A methionine juts from a helix at the centre of this binding site, offering a flexible, oily side chain with acidic residues nearby. It belongs to the target, a carrier domain-containing protein from Actinomycetes.

Target sequence: MTISSEPGSHTAETVAQEVQQFLEQRTKQTWDPDTDLFSTGAVSSMFAMELVVHLESTFDVVITGPDLALDNFRTVNAMTAMVLRLRGAQP

Starting minibinder, 87 residues: SRREEMEEIAEKAIEGLSEEEREALYRLGEKRARRAVRRAKAKGESLEELAERVLKIFVEIEPTPENIPYILLAYVTLLYIQKAANQ

Computed backbone of the complex, before any changes:
Amino acid sequence: MTISSEPGSHTAETVAQEVQQFLEQRTKQTWDPDTDLFSTGAVSSMFAMELVVHLESTFDVVITGPDLALDNFRTVNAMTAMVLRLRGAQP
Amino acid sequence: SRREEMEEIAEKAIEGLSEEEREALYRLGEKRARRAVRRAKAKGESLEELAERVLKIFVEIEPTPENIPYILLAYVTLLYIQKAANQ
């Protein structure tokens, strides 16, 4: 599967791969797609802010309102689902 | 008012941050605001309209301890947008 950052080419697999690469780079560890990032103590609350900024810029989405909540950032799968939903809702 | 409540929560949380944490927060907020401004301009939205939308987002965040980082990010993002709108 080729990773792509172009609009309209994102899939669940490519989004998850990009998110995992970012997490591995910043935390120096591999994350199972269903592991809660914040329950382990391995990430800080400032990292939650970094996730918002990173996802918005990487996937060209806006994370606002109810989506700006910790539950959407707990796992790779949660972030992937949110990104796909936000991209599908964009005009 | 809800706005005053959320501003008070954000300001109090900022006072509790270290200098390093505050610098990081403002850096992230500025980066987010600059992208928001670029997107607003690209679609013909005024900076005043953008600030109003971001203000609504800020005041609607549930003020739980888990959401404090998002409250801070939204608050600082709003401050930078408002600054840009006054230039």

All structures and binding outcomes here are computed, and none comes from an assay. Each candidate is made from and compared with the reference, the best design so far. Changes carry forward only where stated.

## Candidate 1

Does R32M reduce the binder's affinity for the target?

Prediction: Yes, affinity seems to fall sharply. Arg32, on binder helix 2, lies against target Val53, forms a salt bridge with Glu56 and hydrogen-bonds to the Ile63 backbone. Methionine can replace neither polar link, which may explain why no reliable complex emerges.

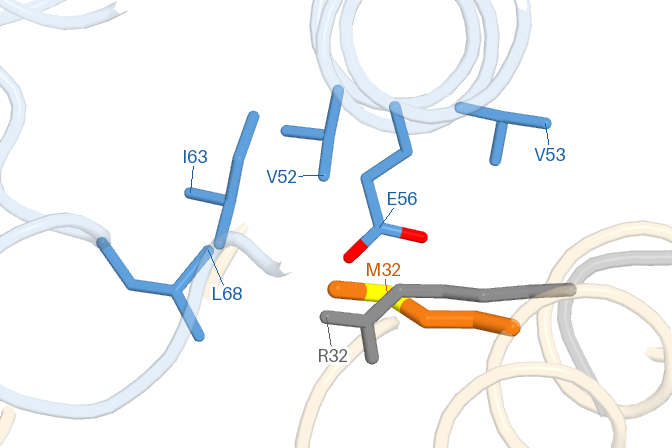
R32M, old side chain gray and new orange, with target Val53, Glu56 and Ile63 in blue. In every panel, a dashed line is a polar contact in that particular model; some don't hold up in repeat predictions, and the text doesn't count them.

## Candidate 2

How do Y70M and L73Y alter the way the binder recognises the target?

Prediction: Recognition worsens greatly. On binder helix 4, Tyr70 nestles among target Ala48, Val52, Leu68, Ala69, Leu70 and Phe73, while binder Leu73 covers target Met49, Val52 and Val53. The candidate has no dependable placement, perhaps because relocating the aromatic bulk spoils this fit.

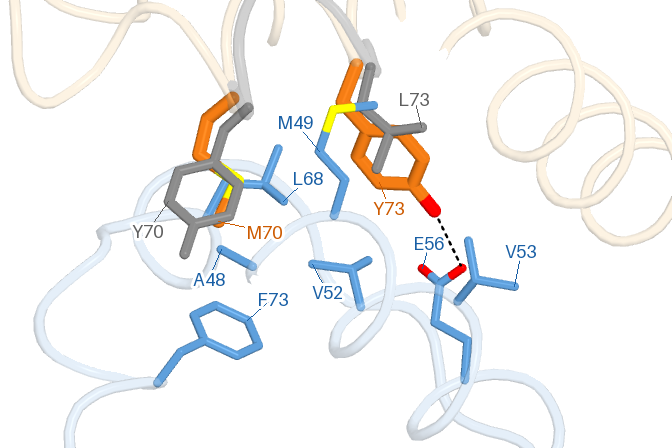
Y70M and L73Y with target Met49, Val52, Leu68 and Phe73.

## Candidate 3

Does the A74W variant bind better or worse than the reference?

Prediction: Worse; binding drops. Ala74, on binder helix 4, has no lasting contact. Tryptophan reaches target Thr64 and Leu68, but binder Tyr70 loses target Ala48 and Ala69, and binder Leu72 loses target Met49. The large ring may displace its neighbours.

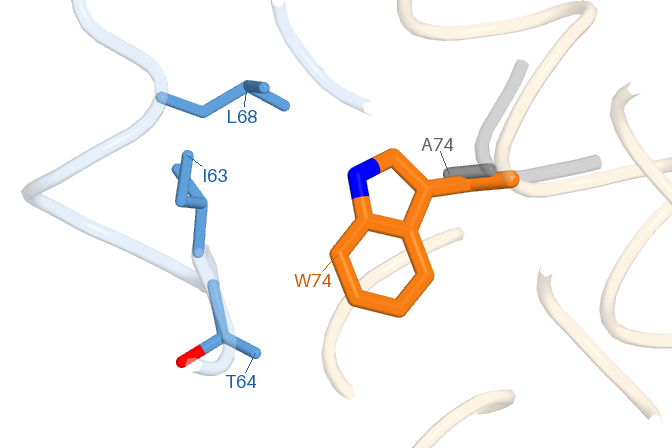
A74W with target Ile63, Thr64 and Leu68.

## Candidate 4

In what direction, if any, would R35K and R39W move binding?

Prediction: Steeply downward. Both arginines, on binder helix 2, form salt bridges with target Asp60. Lys35 keeps its bridge but loses the hydrogen bonds to the target backbone at Glu56 and Val61. Trp39 retains only packing against target Val62. Either change could be responsible.

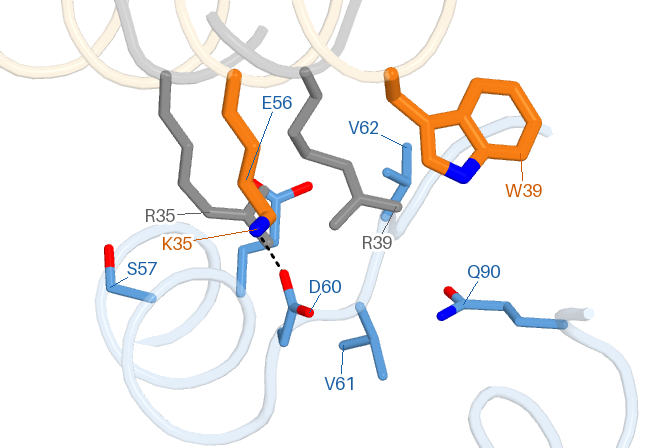
R35K and R39W with target Glu56, Asp60, Val61 and Val62.

## Candidate 5

Assume E21L and R39G are introduced. Is binding expected to drop?

Prediction: Yes, it drops. On binder helix 2, Glu21 grazes target Met46, while Arg39 meets target Asp60 and Val62. Neither replacement holds a contact, and binder Pro69 and Leu72 leave target Met49. Glycine may also loosen the helix.

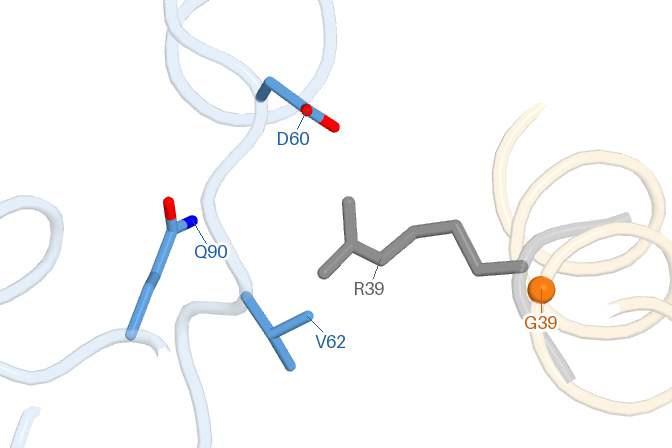
R39G with target Asp60 and Val62.

## Candidate 6

Is the variant with R32E and R35A worth pursuing for binding?

Prediction: No, it binds far worse, with no trustworthy bound arrangement. Binder helix 2 gives up the arginines that pair with target Glu56 and Asp60 and grip the nearby backbone. The new glutamate probably adds repulsion.

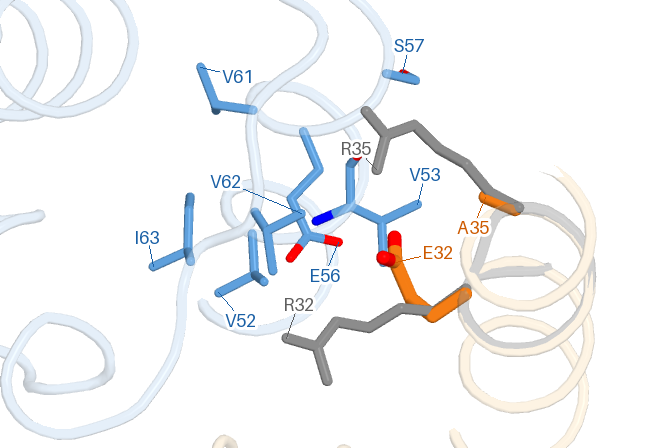
R32E and R35A, overlaid on the reference pose, with target Glu56, Val61 and Ile63.

## Candidate 7

Do Y70V and L73F reduce affinity?

Prediction: Yes, affinity seems to decrease. Binder Phe73 keeps leucine's partners, but Val70 reaches only target Leu68 and Leu70, suggesting an underfilled pocket. Binder Pro69 and Leu72 also lose target Met49.

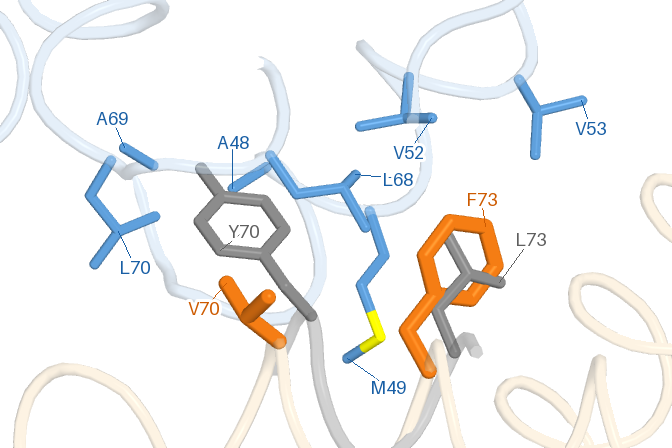
Y70V and L73F with target Met49, Val52, Leu68 and Leu70.

## Candidate 8

How does R32I alter recognition of the target?

Prediction: Recognition worsens greatly, and the binder cannot be placed reliably. Isoleucine, like methionine, suits target Val53 chemically but cannot bond to Glu56 or the Ile63 backbone. Arginine's charged tip appears to matter.

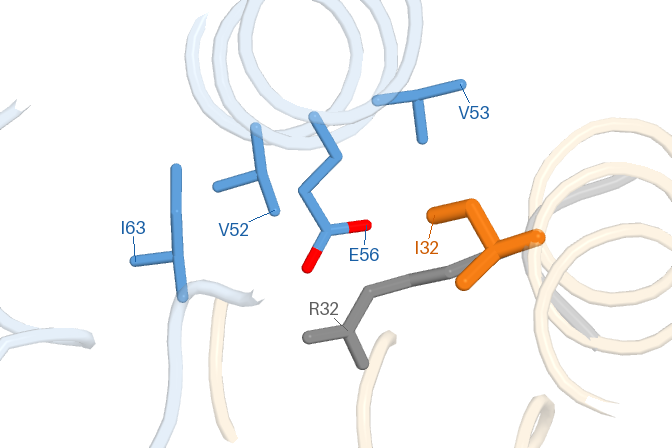
R32I, overlaid on the reference pose, with target Val53, Glu56 and Ile63.

## Candidate 9

Would a variant with R39E and E66N bind better or worse than the reference?

Prediction: Worse; binding drops. Binder Glu39 puts a negative charge beside target Asp60. On binder helix 4, Asn66 loses glutamate's salt bridge to target Arg74 and only brushes Leu70. The two effects cannot be separated here.

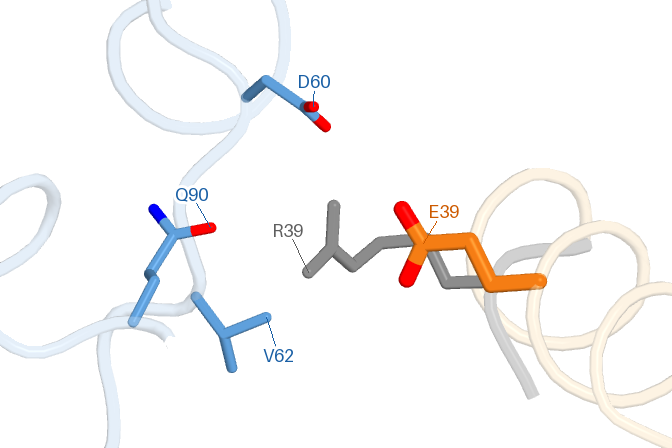
R39E with target Asp60 and Val62.

## Candidate 10

Which way, if any, would R39M and I81V move binding?

Prediction: Strongly upward, and both changes enter the reference. Binder Met39 gives up the salt bridge and merely skims target Asp60 and Val62. Position 81, on binder helix 4, has no stable contact before or after. Elsewhere, binder Ile61 gains target Gly65, and binder Asn67 hydrogen-bonds to the target's Leu70 backbone, while binder Arg32 and Arg35 lose some contact. The binder may settle differently, since the local contacts do not explain the gain.

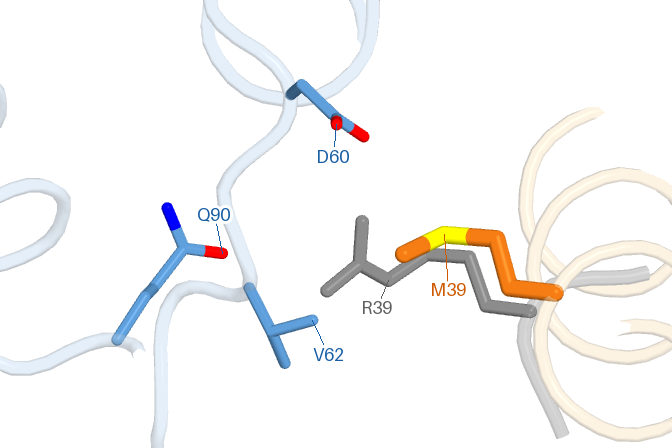
R39M with target Asp60 and Val62.

## Candidate 11

Suppose R35Y is introduced. Is binding expected to drop?

Prediction: Yes, by a wide margin. Binder Tyr35 hydrogen-bonds to target Asp60, but arginine's salt bridge, its bond to the Glu56 backbone and its packing against Glu56 and Ser57 all disappear. A rigid, neutral ring seems poorly suited to this acidic patch.

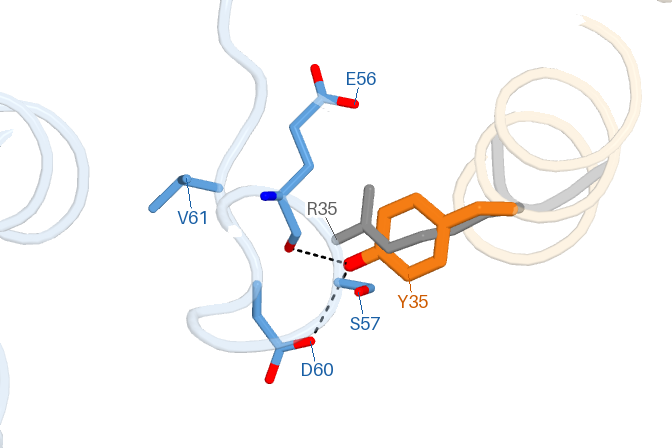
R35Y with target Glu56, Ser57 and Asp60.

## Candidate 12

Is the M39R variant worth pursuing for binding?

Prediction: No, it binds far worse. Binder Arg39 regains its salt bridge to target Asp60, yet binder Ile61 loses target Gly65 and Leu68. Because Val81 stays in the binder, this reversal points to Met39 as the source of the earlier gain. An added salt bridge need not help the whole interface.

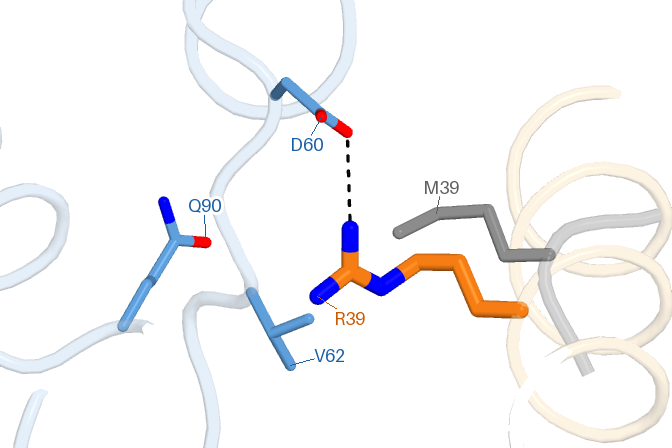
M39R with target Asp60 and Val62.

## Candidate 13

Does I57S reduce the binder's affinity?

Prediction: No, affinity seems to increase, and this candidate becomes the reference. Ser57, on binder helix 3, rests against target Thr64 as isoleucine does, and adds a hydrogen bond to the Gly65 backbone. A small hydroxyl-bearing side chain probably suits this loop's accessible backbone.

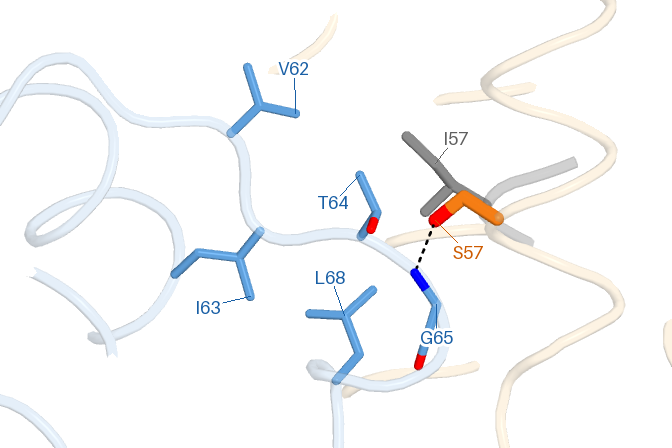
I57S with target Thr64 and Gly65.

## Candidate 14

How does M39R alter recognition now that the binder carries Ser57?

Prediction: Recognition is essentially unchanged, so Met39 stays. Arginine again meets target Asp60 and Val62, this time with no losses elsewhere. Binder Ser57 may steady the hold on the target loop, making position 39 less influential.

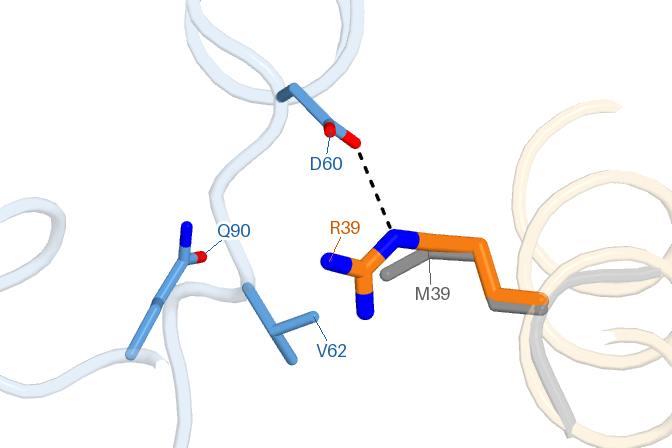
M39R with target Asp60 and Val62.

## Candidate 15

Does the L72I variant bind better or worse than the reference?

Prediction: Neither, it is about the same, and Leu72 stays. Either side chain on binder helix 4 touches target Met49, consistent with their similar size and chemistry. Binder Pro69 loses target Met49 and binder Leu73 loses target Val53, without evident cost.

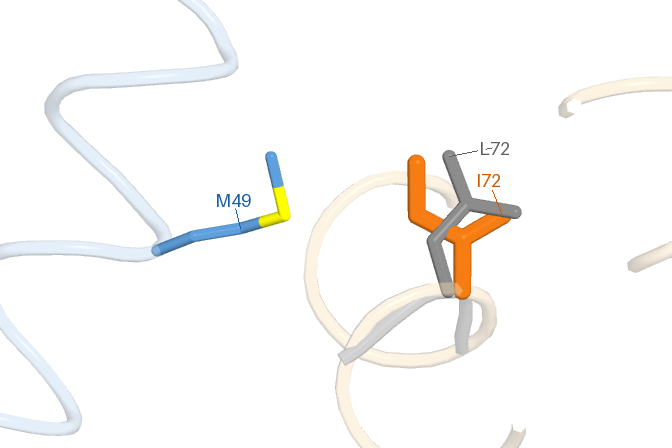
L72I with target Met49.

## Candidate 16

In what direction, if any, would Y70R and L73F move binding?

Prediction: Far downward, leaving no credible complex. The binder's original Tyr70 and Leu73 cover the nonpolar surface around target Val52. Burying arginine's charge there is probably costly, though the bulkier phenylalanine may contribute.

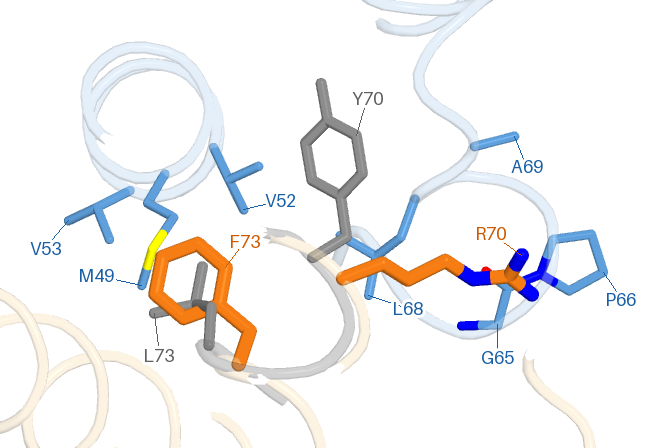
Y70R and L73F with target Met49, Val52 and Leu68.

## Candidate 17

Assume A24I and Y70W are introduced. Is binding expected to drop?

Prediction: Yes, it drops. Ile24, on binder helix 2, touches target Met46 as alanine does, and binder Trp70 keeps all of tyrosine's partners. The contacts do not explain the decline, although either larger side chain could crowd the interface.

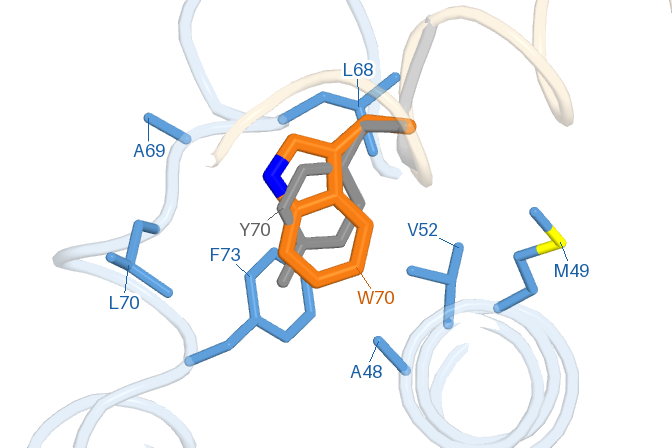
Y70W with target Ala48, Val52, Leu68 and Phe73.

## Candidate 18

Is the variant with L28N and Y70K worth pursuing for binding?

Prediction: No, it binds far worse. On binder helix 2, Asn28 keeps target Val53 but loses leucine's contacts with Met49 and Glu50. Binder Lys70 only grazes target Leu68 and Ala69, and binder Ser57 loses its hydrogen bond. Both changes put polar groups on largely oily surface, a likely mismatch.

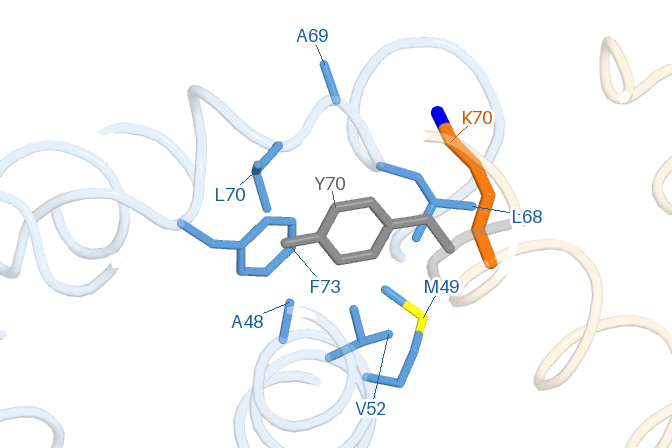
Y70K with target Val52, Leu68, Ala69 and Phe73.

## What does this target want from a binder?

The best design is candidate 13, which carries R39M, I57S and I81V and is predicted to bind far better than the start.

Final sequence: SRREEMEEIAEKAIEGLSEEEREALYRLGEKRARRAVRMAKAKGESLEELAERVLKSFVEIEPTPENIPYILLAYVTLLYVQKAANQ

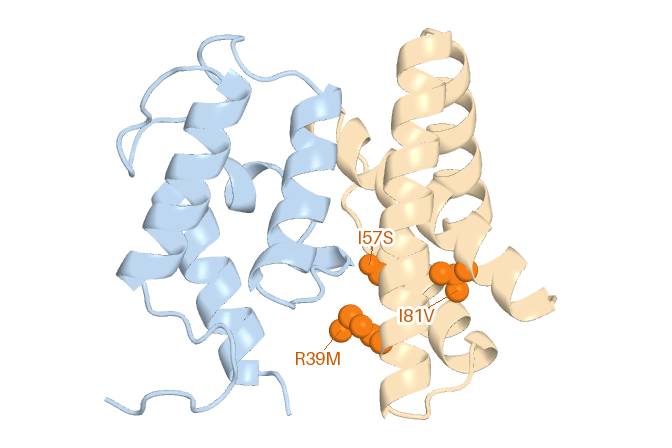
The final complex, target pale blue and binder pale orange, with side chains that differ from the start as orange spheres.

The predictions favor a nonpolar centre, with binder leucines 25, 28, 72 and 73 around target Met49, and binder Tyr70 in the pocket lined by target Val52, Leu68 and Phe73. Isoleucine is tolerated at binder position 72. Every candidate replacing Tyr70 fares worse, though each also carries a second change.

Beside this centre, they favor arginines at binder positions 32 and 35, which pair with target Glu56 and Asp60 and also bond to backbone. Along the target loop, they favor a small hydrogen-bonding serine at binder position 57, alongside contacts from binder Ile61 and Asn67. Methionine suits binder position 39, although arginine does about as well once Ser57 is present.

The predictions argue against replacing binder Arg32 or Arg35, putting charge into the nonpolar pocket, or adding tryptophan's bulk at binder position 74.